# Fitting a nanobody to the protease Prp

The binding site on Prp, a ribosomal-processing cysteine protease from Saccharibacillus, poses a problem of mixed chemistry. Its helices, strands and loops place methionines and tyrosines beside amides and charged groups. A binder must cover the nonpolar surface while leaving the polar groups either a partner or access to water.

Target sequence: MNSWDEDNPNPFVIRFYYNRKMTLCGFIAQGIIHSAPYGQDIVAAGVSTLVINTVHSLQELTKDKAEAAMTQNYTRCLLLDLQQRNRGSREAAVLLQSFEMGIYSIRNSYGEEHITIEQIQR

Starting nanobody (VHH): QVQLQESGGGLVQAGGSLRLSCAASGNRFRFQRYGWYRQAPGKEREFVAAIMSDGGPFYADSVKGRFTISRDNAKNTVYLQMNSLKPEDTAVYYCASIAWDYWGQGTQVTVSS

This is the structural model for those sequences.
């Protein structure tokens, strides 16, 4: 581990939420990625881009109602009809699966120590 | 398209074991979530177990401790090891690619008392 990572009190965690049929219905991303100095952290830039783009794409490109909140170091995006009733568009399913695949790709390629992934059935 | 083929079903006495297999065709096996579902006559299809792309398992409460799901990425195959079988486990068992809603044709499991 890099010694300068010792000052990260809020390490990055992304939680994927699956409904009782194990369909991906959303995520909560929180914390801070410190994989390199500010301005040079391609892991942080890549993850941030995937998070923002996925939330925007769900809102603009699907008819699904996404419950979303974005605050400093916290993003929540959940499709409640998908979570509660397993009802969602194919467009939303594709966007969520693309997001999941992208996050795993970044973690596996660049930063298992920088990205903690949790999988939650609710 | 993904094609799923279940095998390993059959007749077994209560308390016995069976191992179900689900062979998946296609080039996306490693990135997919797979699950086993079951349907008894006159009942709705219910979730049994799922395995995530990284190997993380999930189980319905009714099978926890008795069933184990696993995957072999080299063989593109998902397994369901079913131990301590009960008559209530009698059903057609379906393998599914969860994200894409692709289903196998099912394999019958019958547990006699």
């Amino acid at each position: 581990m890099n010694s300068w990572d010792e000052d990260n009190p809020n390490p990055f965690v992304i939680r994927f939420y699956y409904n009782r049929k194990m369909t991906l219905c959303g995520f909560i991303a929180q914390g801070i990625i410190h994989s390199a100095p500010y301005g040079q952290d391609i892991v942080a830039a890549g993850v941030s881009t995937l998070v923002i783009n996925t939330v925007h794409s769900l809102q603009e490109l699907t008819k699904d109602k996404a419950e979303a909140a974005m605050t400093q170091n916290y993003t929540r995006c959940l499709l409640l009809d998908l979570q509660q009733r397993n009802r969602g568009s194919r467009e939303a399913a594709v966007l969520l699966q693309s997001f999941e695949m992208g996050i795993y790709s970044i973690r596996n390629s660049y930063g298992e120590e920088h990205i903690t992934i949790e999988q939650i059935q609710r | 398209q993904v094609q799923l083929q279940e095998s390993g079903g059959g007749l077994v006495q209560a308390g016995g074991s069976l191992r179900l297999s689900c062979a998946a065709s296609g080039n996306r096996f490693r990135f997919q979530r797979y699950g086993w579902y079951r349907q008894a006559p006159g009942k709705e299809r219910e979730f049994v177990a799922a395995i995530m792309s990284d190997g993380g398992p999930f189980y319905a409460d009714s099978v926890k401790g008795r069933f184990t799901i696993s995957r072999d990425n080299a063989k593109n195959t998902v397994y369901l090891q079913m131990n301590s079988l009960k008559p209530e486990d009698t059903a057609v068992y379906y393998c599914a690619s969860i994200a894409w809603d692709y289903w196998g044709q099912g394999t019958q499991v019958t547990v006699s008392s």

All structures here are computer models, and every effect on binding is predicted from them rather than measured. Numbering is sequential along each chain, with no antibody scheme, and residues belong to the binder unless assigned to the target. Each mutant is compared with its parent, the best design so far.

## G56N

The swap G56N, in CDR2, has a positive predicted effect. Gly56 only grazes target Gln119, whereas Asn56 rests against it and forms a hydrogen bond. Amides can both donate and accept hydrogen bonds, which probably makes these two good partners. This mutant becomes the parent.

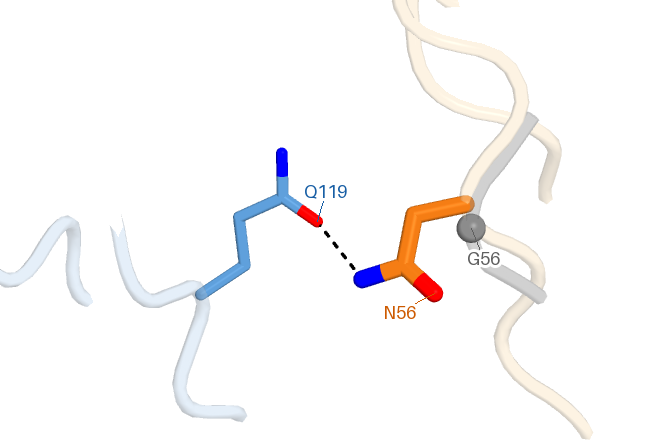
G56N beside target Gln119, with the old side chain in gray, the new one in orange and the target in blue. Dashes in these pictures mark polar contacts in a single prediction; only those that persist from model to model count as bonds in the text.

## R33L

With R33L in CDR1, the modelled interaction gets much weaker. Arg33 lies against target Tyr18 and forms a salt bridge with target Glu100. Leucine offers that carboxylate no polar partner, a plausible cause, although the mutant cannot be placed reliably on the target. The parent stays.

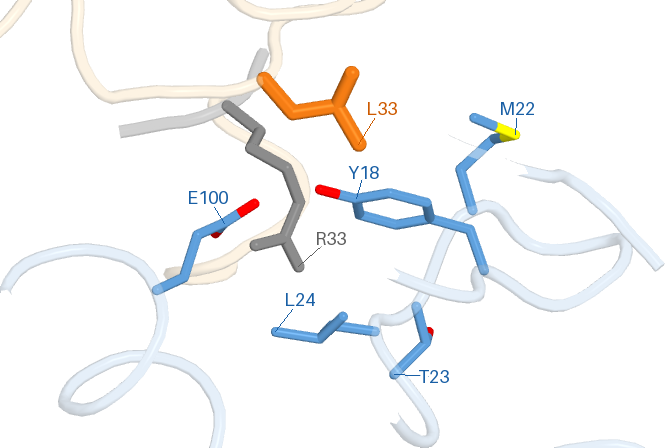
R33L with target Tyr18, Met22 and Glu100.

## M52V/D54G/F58Y

The predicted effect of M52V/D54G/F58Y is strongly negative. In the parent, Met52 and Phe58 both touch target Met22 and Gln119, while Asp54 hydrogen-bonds to target Tyr104 and Gln119. Shortening residues 52 and 54 may undermine this CDR2 surface, but no dependable arrangement emerges and no single swap can be blamed. None is kept.

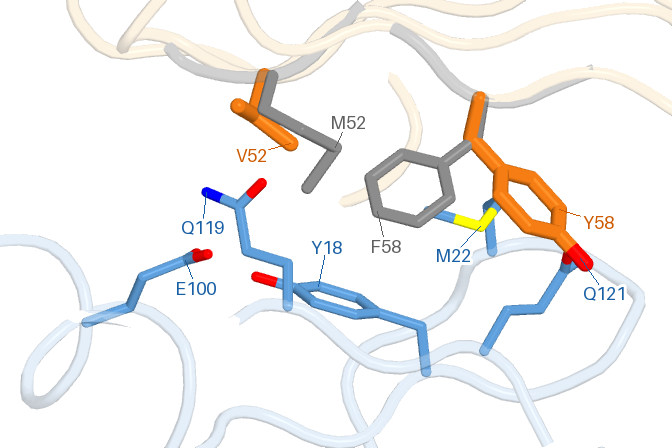
F58Y and M52V laid onto the parent's pose, near target Tyr18, Met22, Gln119 and Gln121.

## D54N

D54N makes the modelled interaction weaker. The hydrogen bonds from Asp54 to target Tyr104 and Gln119 give way to faint contact. Asparagine is nearly the same size, so the lost charge or altered hydrogen-bonding pattern probably matters in this parent. Asp54 stays.

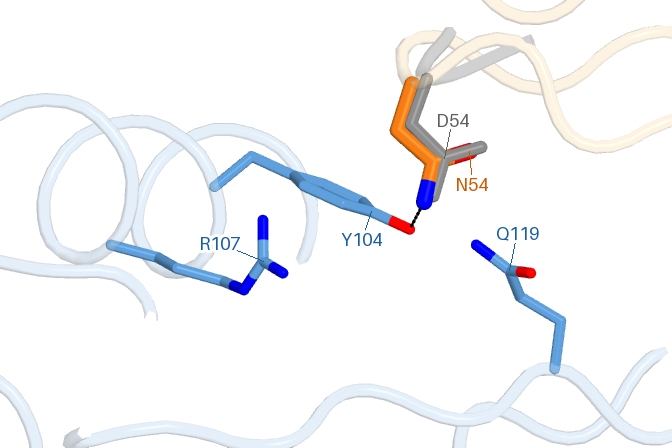
D54N among target Tyr104, Arg107 and Gln119.

## R33T/S53A/W100G

Combining R33T/S53A/W100G has a large negative predicted effect. The swaps remove Arg33's salt bridge to target Glu100 and the Trp100 ring that lies on target Gln97; Ser53 has little contact to lose. Without a trustworthy model of the complex, the cause remains uncertain. The parent is unchanged.

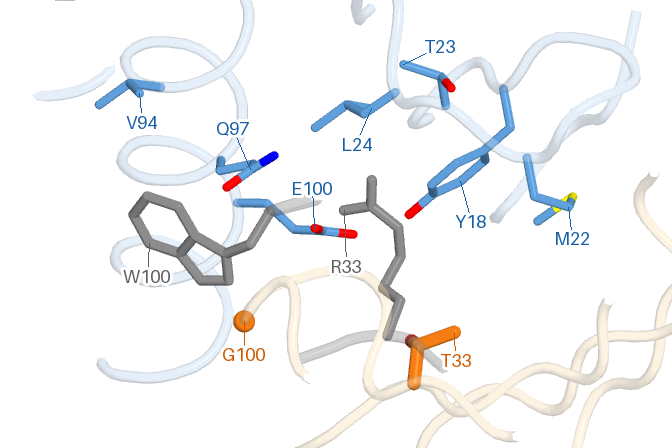
R33T and W100G with target Tyr18, Val94, Gln97 and Glu100.

## D54I

The modelled interaction gets far weaker with D54I. The branched hydrocarbon of isoleucine cannot reproduce aspartate's hydrogen bonds to target Tyr104 and Gln119, which may explain why no convincing binding geometry appears. The swap is discarded.

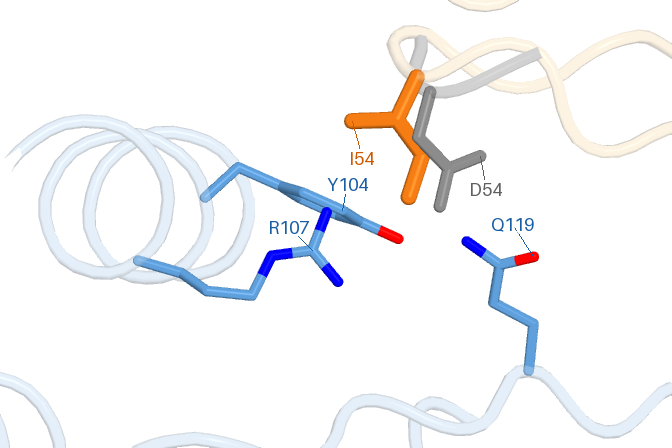
D54I superimposed on the parent's pose, beside target Tyr104, Arg107 and Gln119.

## R33S/I98L/W100K

For R33S/I98L/W100K, the predicted effect is positive. In CDR3, Lys100 exchanges tryptophan's contact with target Gln97 for hydrogen bonds to target Thr23 and the backbone of target Met22. Leu98 touches that methionine as isoleucine does, though Met52 loses contact with it.

Ser33 has no steady partner, so the Arg33 salt bridge is dispensable in this combination. The new bonds to the target loop may compensate. All three swaps are carried forward.

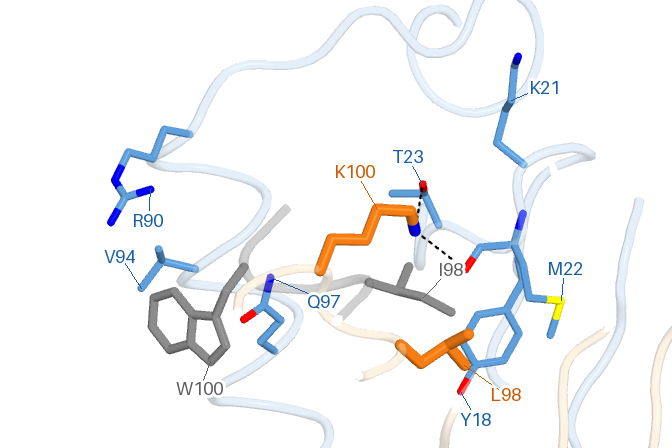
W100K and I98L near target Met22, Thr23 and Gln97.

## A99S

A99S makes the modelled interaction stronger. Ser99 has less contact with target Gln97 than alanine does, so local packing does not explain the gain. Nearby, Asp101 acquires a salt bridge with target Arg90, suggesting an adjustment of CDR3. Ser99 joins the parent.

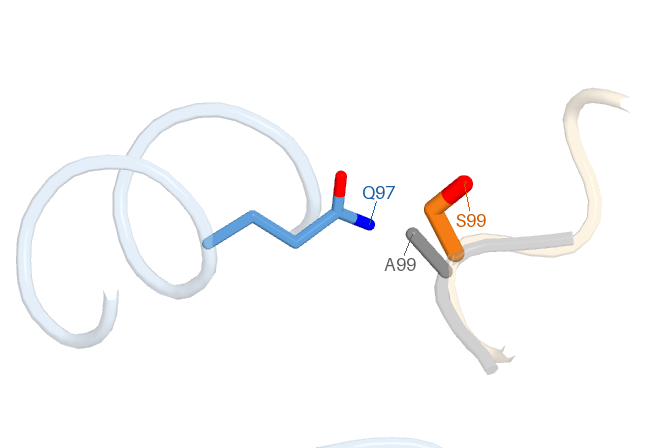
A99S next to target Gln97.

## S53A/D101L

The pair S53A/D101L has a positive predicted effect. Leu101 gives up the salt bridge and nestles against target Arg90, Ala93 and Val94, while Ala53 settles onto target Tyr104, which serine only skims. Both surfaces plausibly suit nonpolar partners, since even arginine has a hydrocarbon stem.

In CDR1, Arg28 and Phe31 gain contact with target Met101, and Phe31 with target Tyr104, while some framework contacts with the target loop disappear. Both swaps are kept.

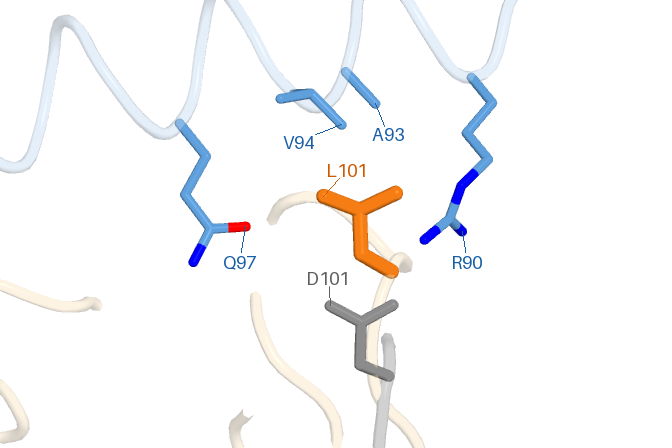
D101L with target Arg90, Ala93, Val94 and Gln97.

## F31A/S33N/N56H

With F31A/S33N/N56H, the modelled interaction becomes much weaker. Phe31 spreads across target Met101, Tyr104, Ser105 and Asn108, a helical patch that alanine leaves. His56 loses the hydrogen bond to target Gln119. Asn33 keeps the bond that Ser33 now makes to target Glu100 and adds one to target Tyr18, but the losses apparently outweigh this. The parent stands.

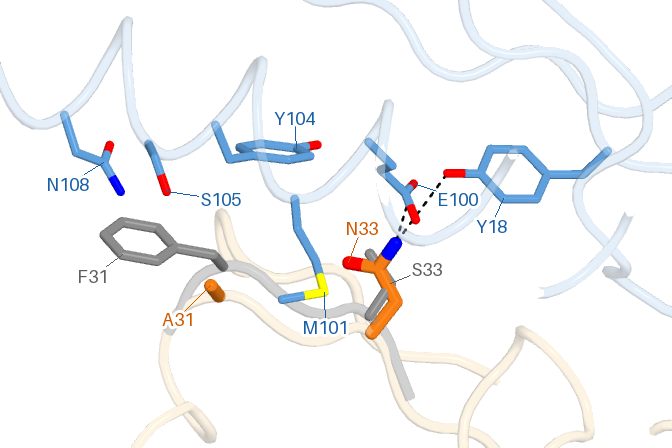
F31A and S33N with target Tyr18, Glu100, Met101 and Tyr104.

## A50M/F58S

A strongly negative predicted effect follows from A50M/F58S. Met50 reaches target Tyr18 and Met22, improving on alanine's marginal contact, but Ser58 abandons the ring's contacts with target Met22 and Gln119. Hydrogen bonds from Tyr37 and Asp54 also vanish. Either the missing ring or crowding by methionine could be responsible, and neither swap is kept.

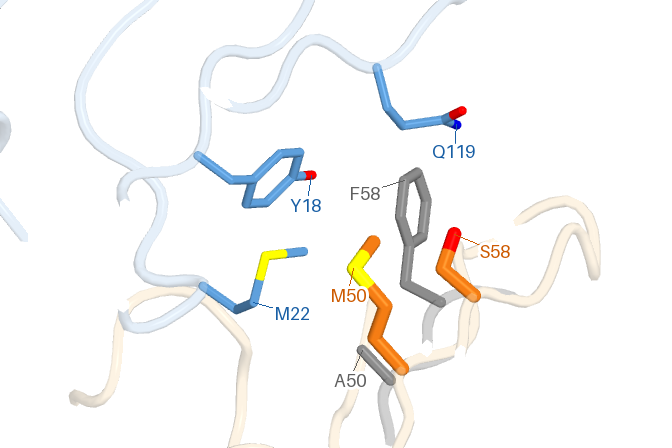
A50M and F58S around target Tyr18, Met22 and Gln119.

## R28T/M52F/D54N

The modelled interaction gets stronger with R28T/M52F/D54N. Phe52 retains methionine's contacts with target Tyr18 and Gln119 and also reaches target Met22, perhaps because a broad ring fills the space better. Thr28, like arginine, touches target Met101.

Asn54 preserves the contact with target Tyr104 and the hydrogen bond to target Gln119. D54N alone is unfavorable in an earlier parent, so its cost either depends on its surroundings or is outweighed here. This mutant becomes the parent.

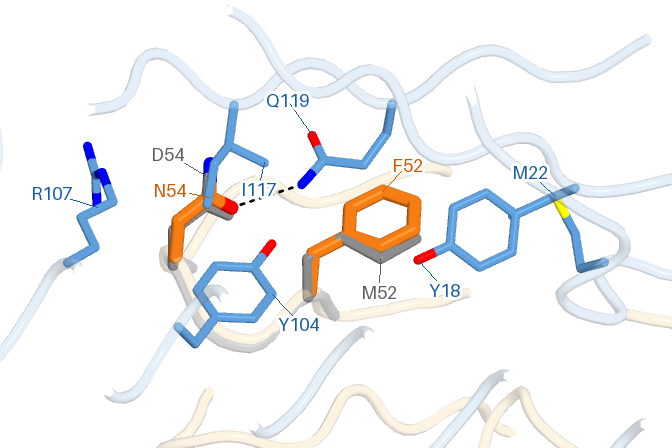
M52F and D54N with target Tyr18, Met22, Tyr104 and Gln119.

## A53L

A53L has a large negative predicted effect. Leucine adds contact with target Glu100 to that with target Tyr104, but Thr28, Arg30 and Phe31 each lose an interaction with the same helix. The bulkier side chain probably displaces CDR1. Ala53 is retained.

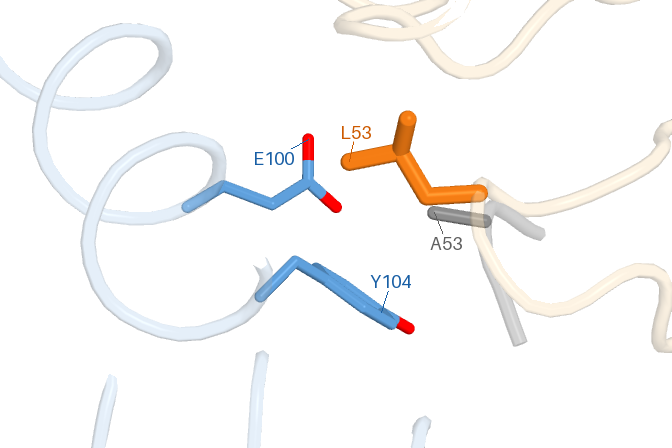
A53L beside target Glu100 and Tyr104.

## L98W

After L98W, the modelled interaction is far weaker. In this parent, Leu98 touches target Tyr18 and makes a backbone-to-backbone hydrogen bond with target Leu24. Tryptophan contacts target Tyr18 and Met22, but the backbone bond breaks, the binder shifts, and Thr28 and Phe31 lose helix contacts. The indole appears too large, and Leu98 stays.

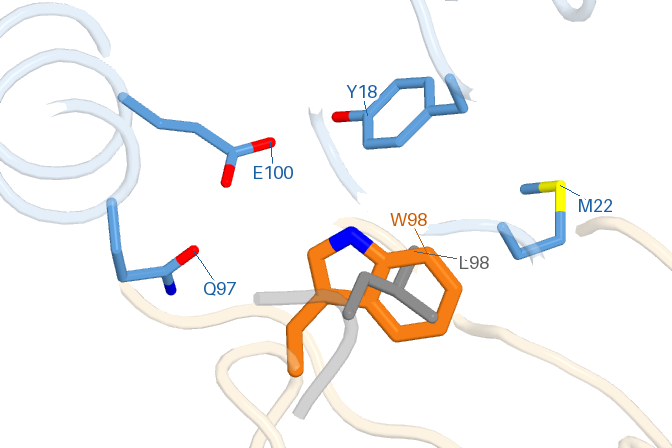
L98W with target Tyr18, Met22, Gln97 and Glu100.

## N54V/L98M/K100Q

The predicted effect of N54V/L98M/K100Q is negative. Val54 still meets target Tyr104 but cannot hydrogen-bond to target Gln119. Gln100 holds target Thr23, yet both this position and Tyr37 lose their bonds to the backbone of target Lys21. Met98 preserves leucine's contacts, so the missing hydrogen bonds are the likelier cause. The mutant is set aside.

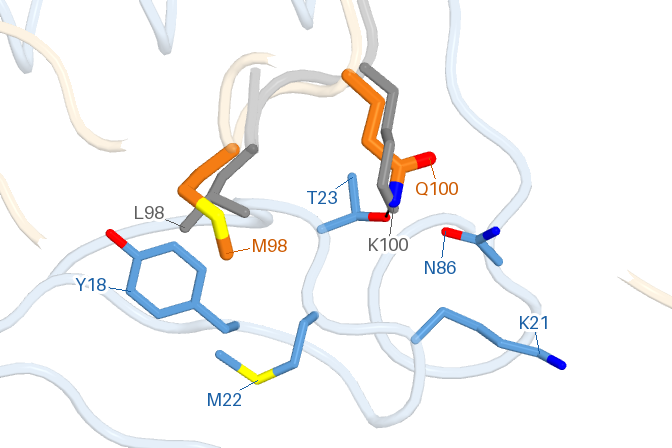
K100Q and L98M near target Tyr18, Lys21, Met22 and Thr23.

## K100G

K100G leaves the modelled interaction essentially unchanged. Glycine gives up the hydrogen bonds to target Thr23 and the backbone of target Lys21, so the contacts do not explain the result. Such bonds may barely repay the cost of immobilizing and dehydrating a flexible lysine. The parent keeps Lys100.

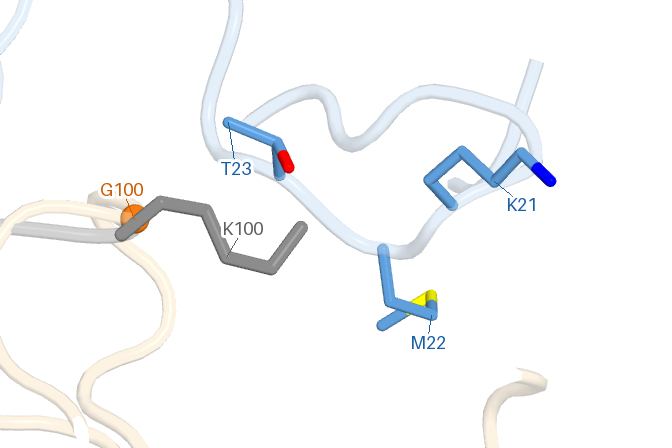
K100G beside target Lys21, Met22 and Thr23.

## F58Y

For F58Y, the predicted effect is roughly neutral. Either ring lies against target Met22 and Gln121, and the added hydroxyl finds no hydrogen-bond partner on the target. The shared aromatic surface seems to be what counts. Phe58 remains.

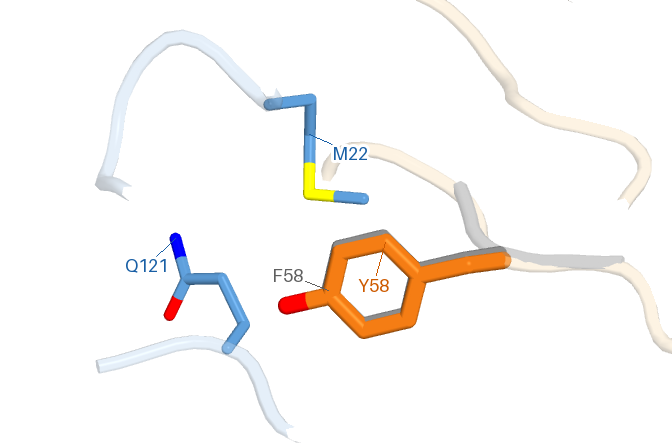
F58Y with target Met22 and Gln121.

## F52N/Y102T

F52N/Y102T weakens the modelled interaction. Asn52 hydrogen-bonds to target Tyr104 but leaves target Tyr18 and Met22, while Asn54 and Asn56 lose their bonds to target Gln119. Thr102 gives up only a glancing contact with target Gln97, which points tentatively to position 52. Neither swap is adopted.

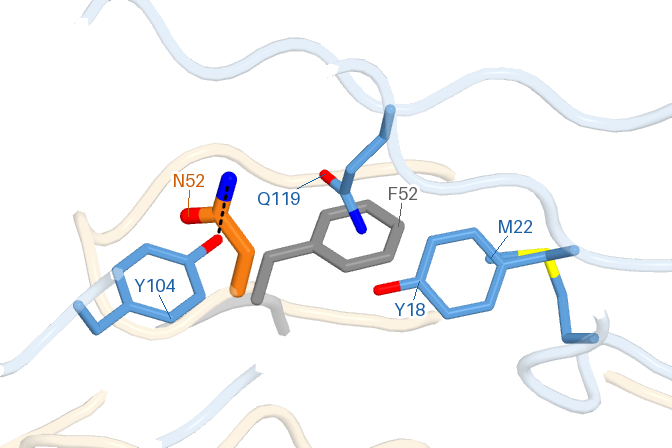
F52N among target Tyr18, Met22, Tyr104 and Gln119.

## F52V/F58S

Together, F52V/F58S have a negative predicted effect. Val52 still touches target Tyr18 and Gln119 but falls short of target Met22, and Ser58 scarcely reaches that methionine and loses target Gln121. Ala50 and Leu98 pick up contact with the methionine, apparently too little to replace the rings and the hydrogen bonds lost by Tyr37 and Asn54. The parent stays.

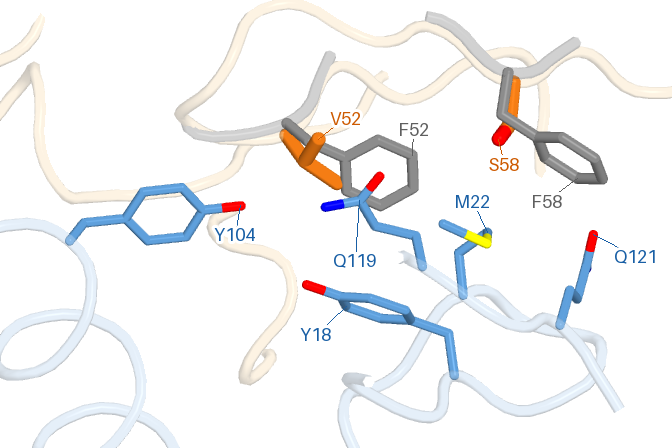
F52V and F58S with target Tyr18, Met22, Gln119 and Gln121.

## The resulting design

The best design carries R28T/R33S/M52F/S53A/D54N/G56N/I98L/A99S/W100K/D101L. Its modelled interaction is much stronger than that of the starting nanobody, and its interface is predicted with confidence.

Final sequence: QVQLQESGGGLVQAGGSLRLSCAASGNTFRFQSYGWYRQAPGKEREFVAAIFANGNPFYADSVKGRFTISRDNAKNTVYLQMNSLKPEDTAVYYCASLSKLYWGQGTQVTVSS

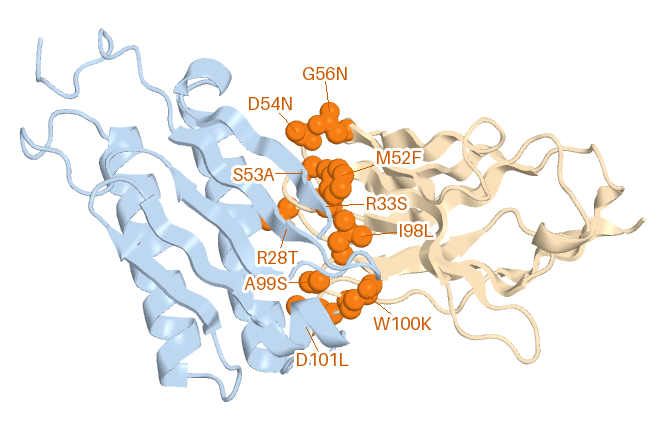
The final complex, with the target in pale blue, the binder in pale orange and side chains that differ from the start as orange spheres.

## What this target wants from a binder

The predictions favor aromatic rings at binder positions 52 and 58 around target Met22, with phenylalanine or tyrosine serving at 58. They also favor nonpolar cover for the helices: Phe31 over target Met101 and Tyr104, a small Ala53 beside that tyrosine, and Leu101 against target Arg90, Ala93 and Val94. Several of these preferences are inferred from combined swaps.

Polar contacts complete the favored interface. Asn54 and Asn56 hydrogen-bond to target Gln119, Ser33 to target Glu100 and Ser99 to target Gln97, while Tyr37 and the main chain of Leu98 hold the backbone of the target loop. Position 100 accepts lysine or glycine in the final setting.

The predictions argue against extra bulk at 53 or 98, against replacing the interface rings with small side chains, and against hydrocarbon side chains at 33 or 54. In these models, a new contact is worth little if it dislodges those made by the other loops.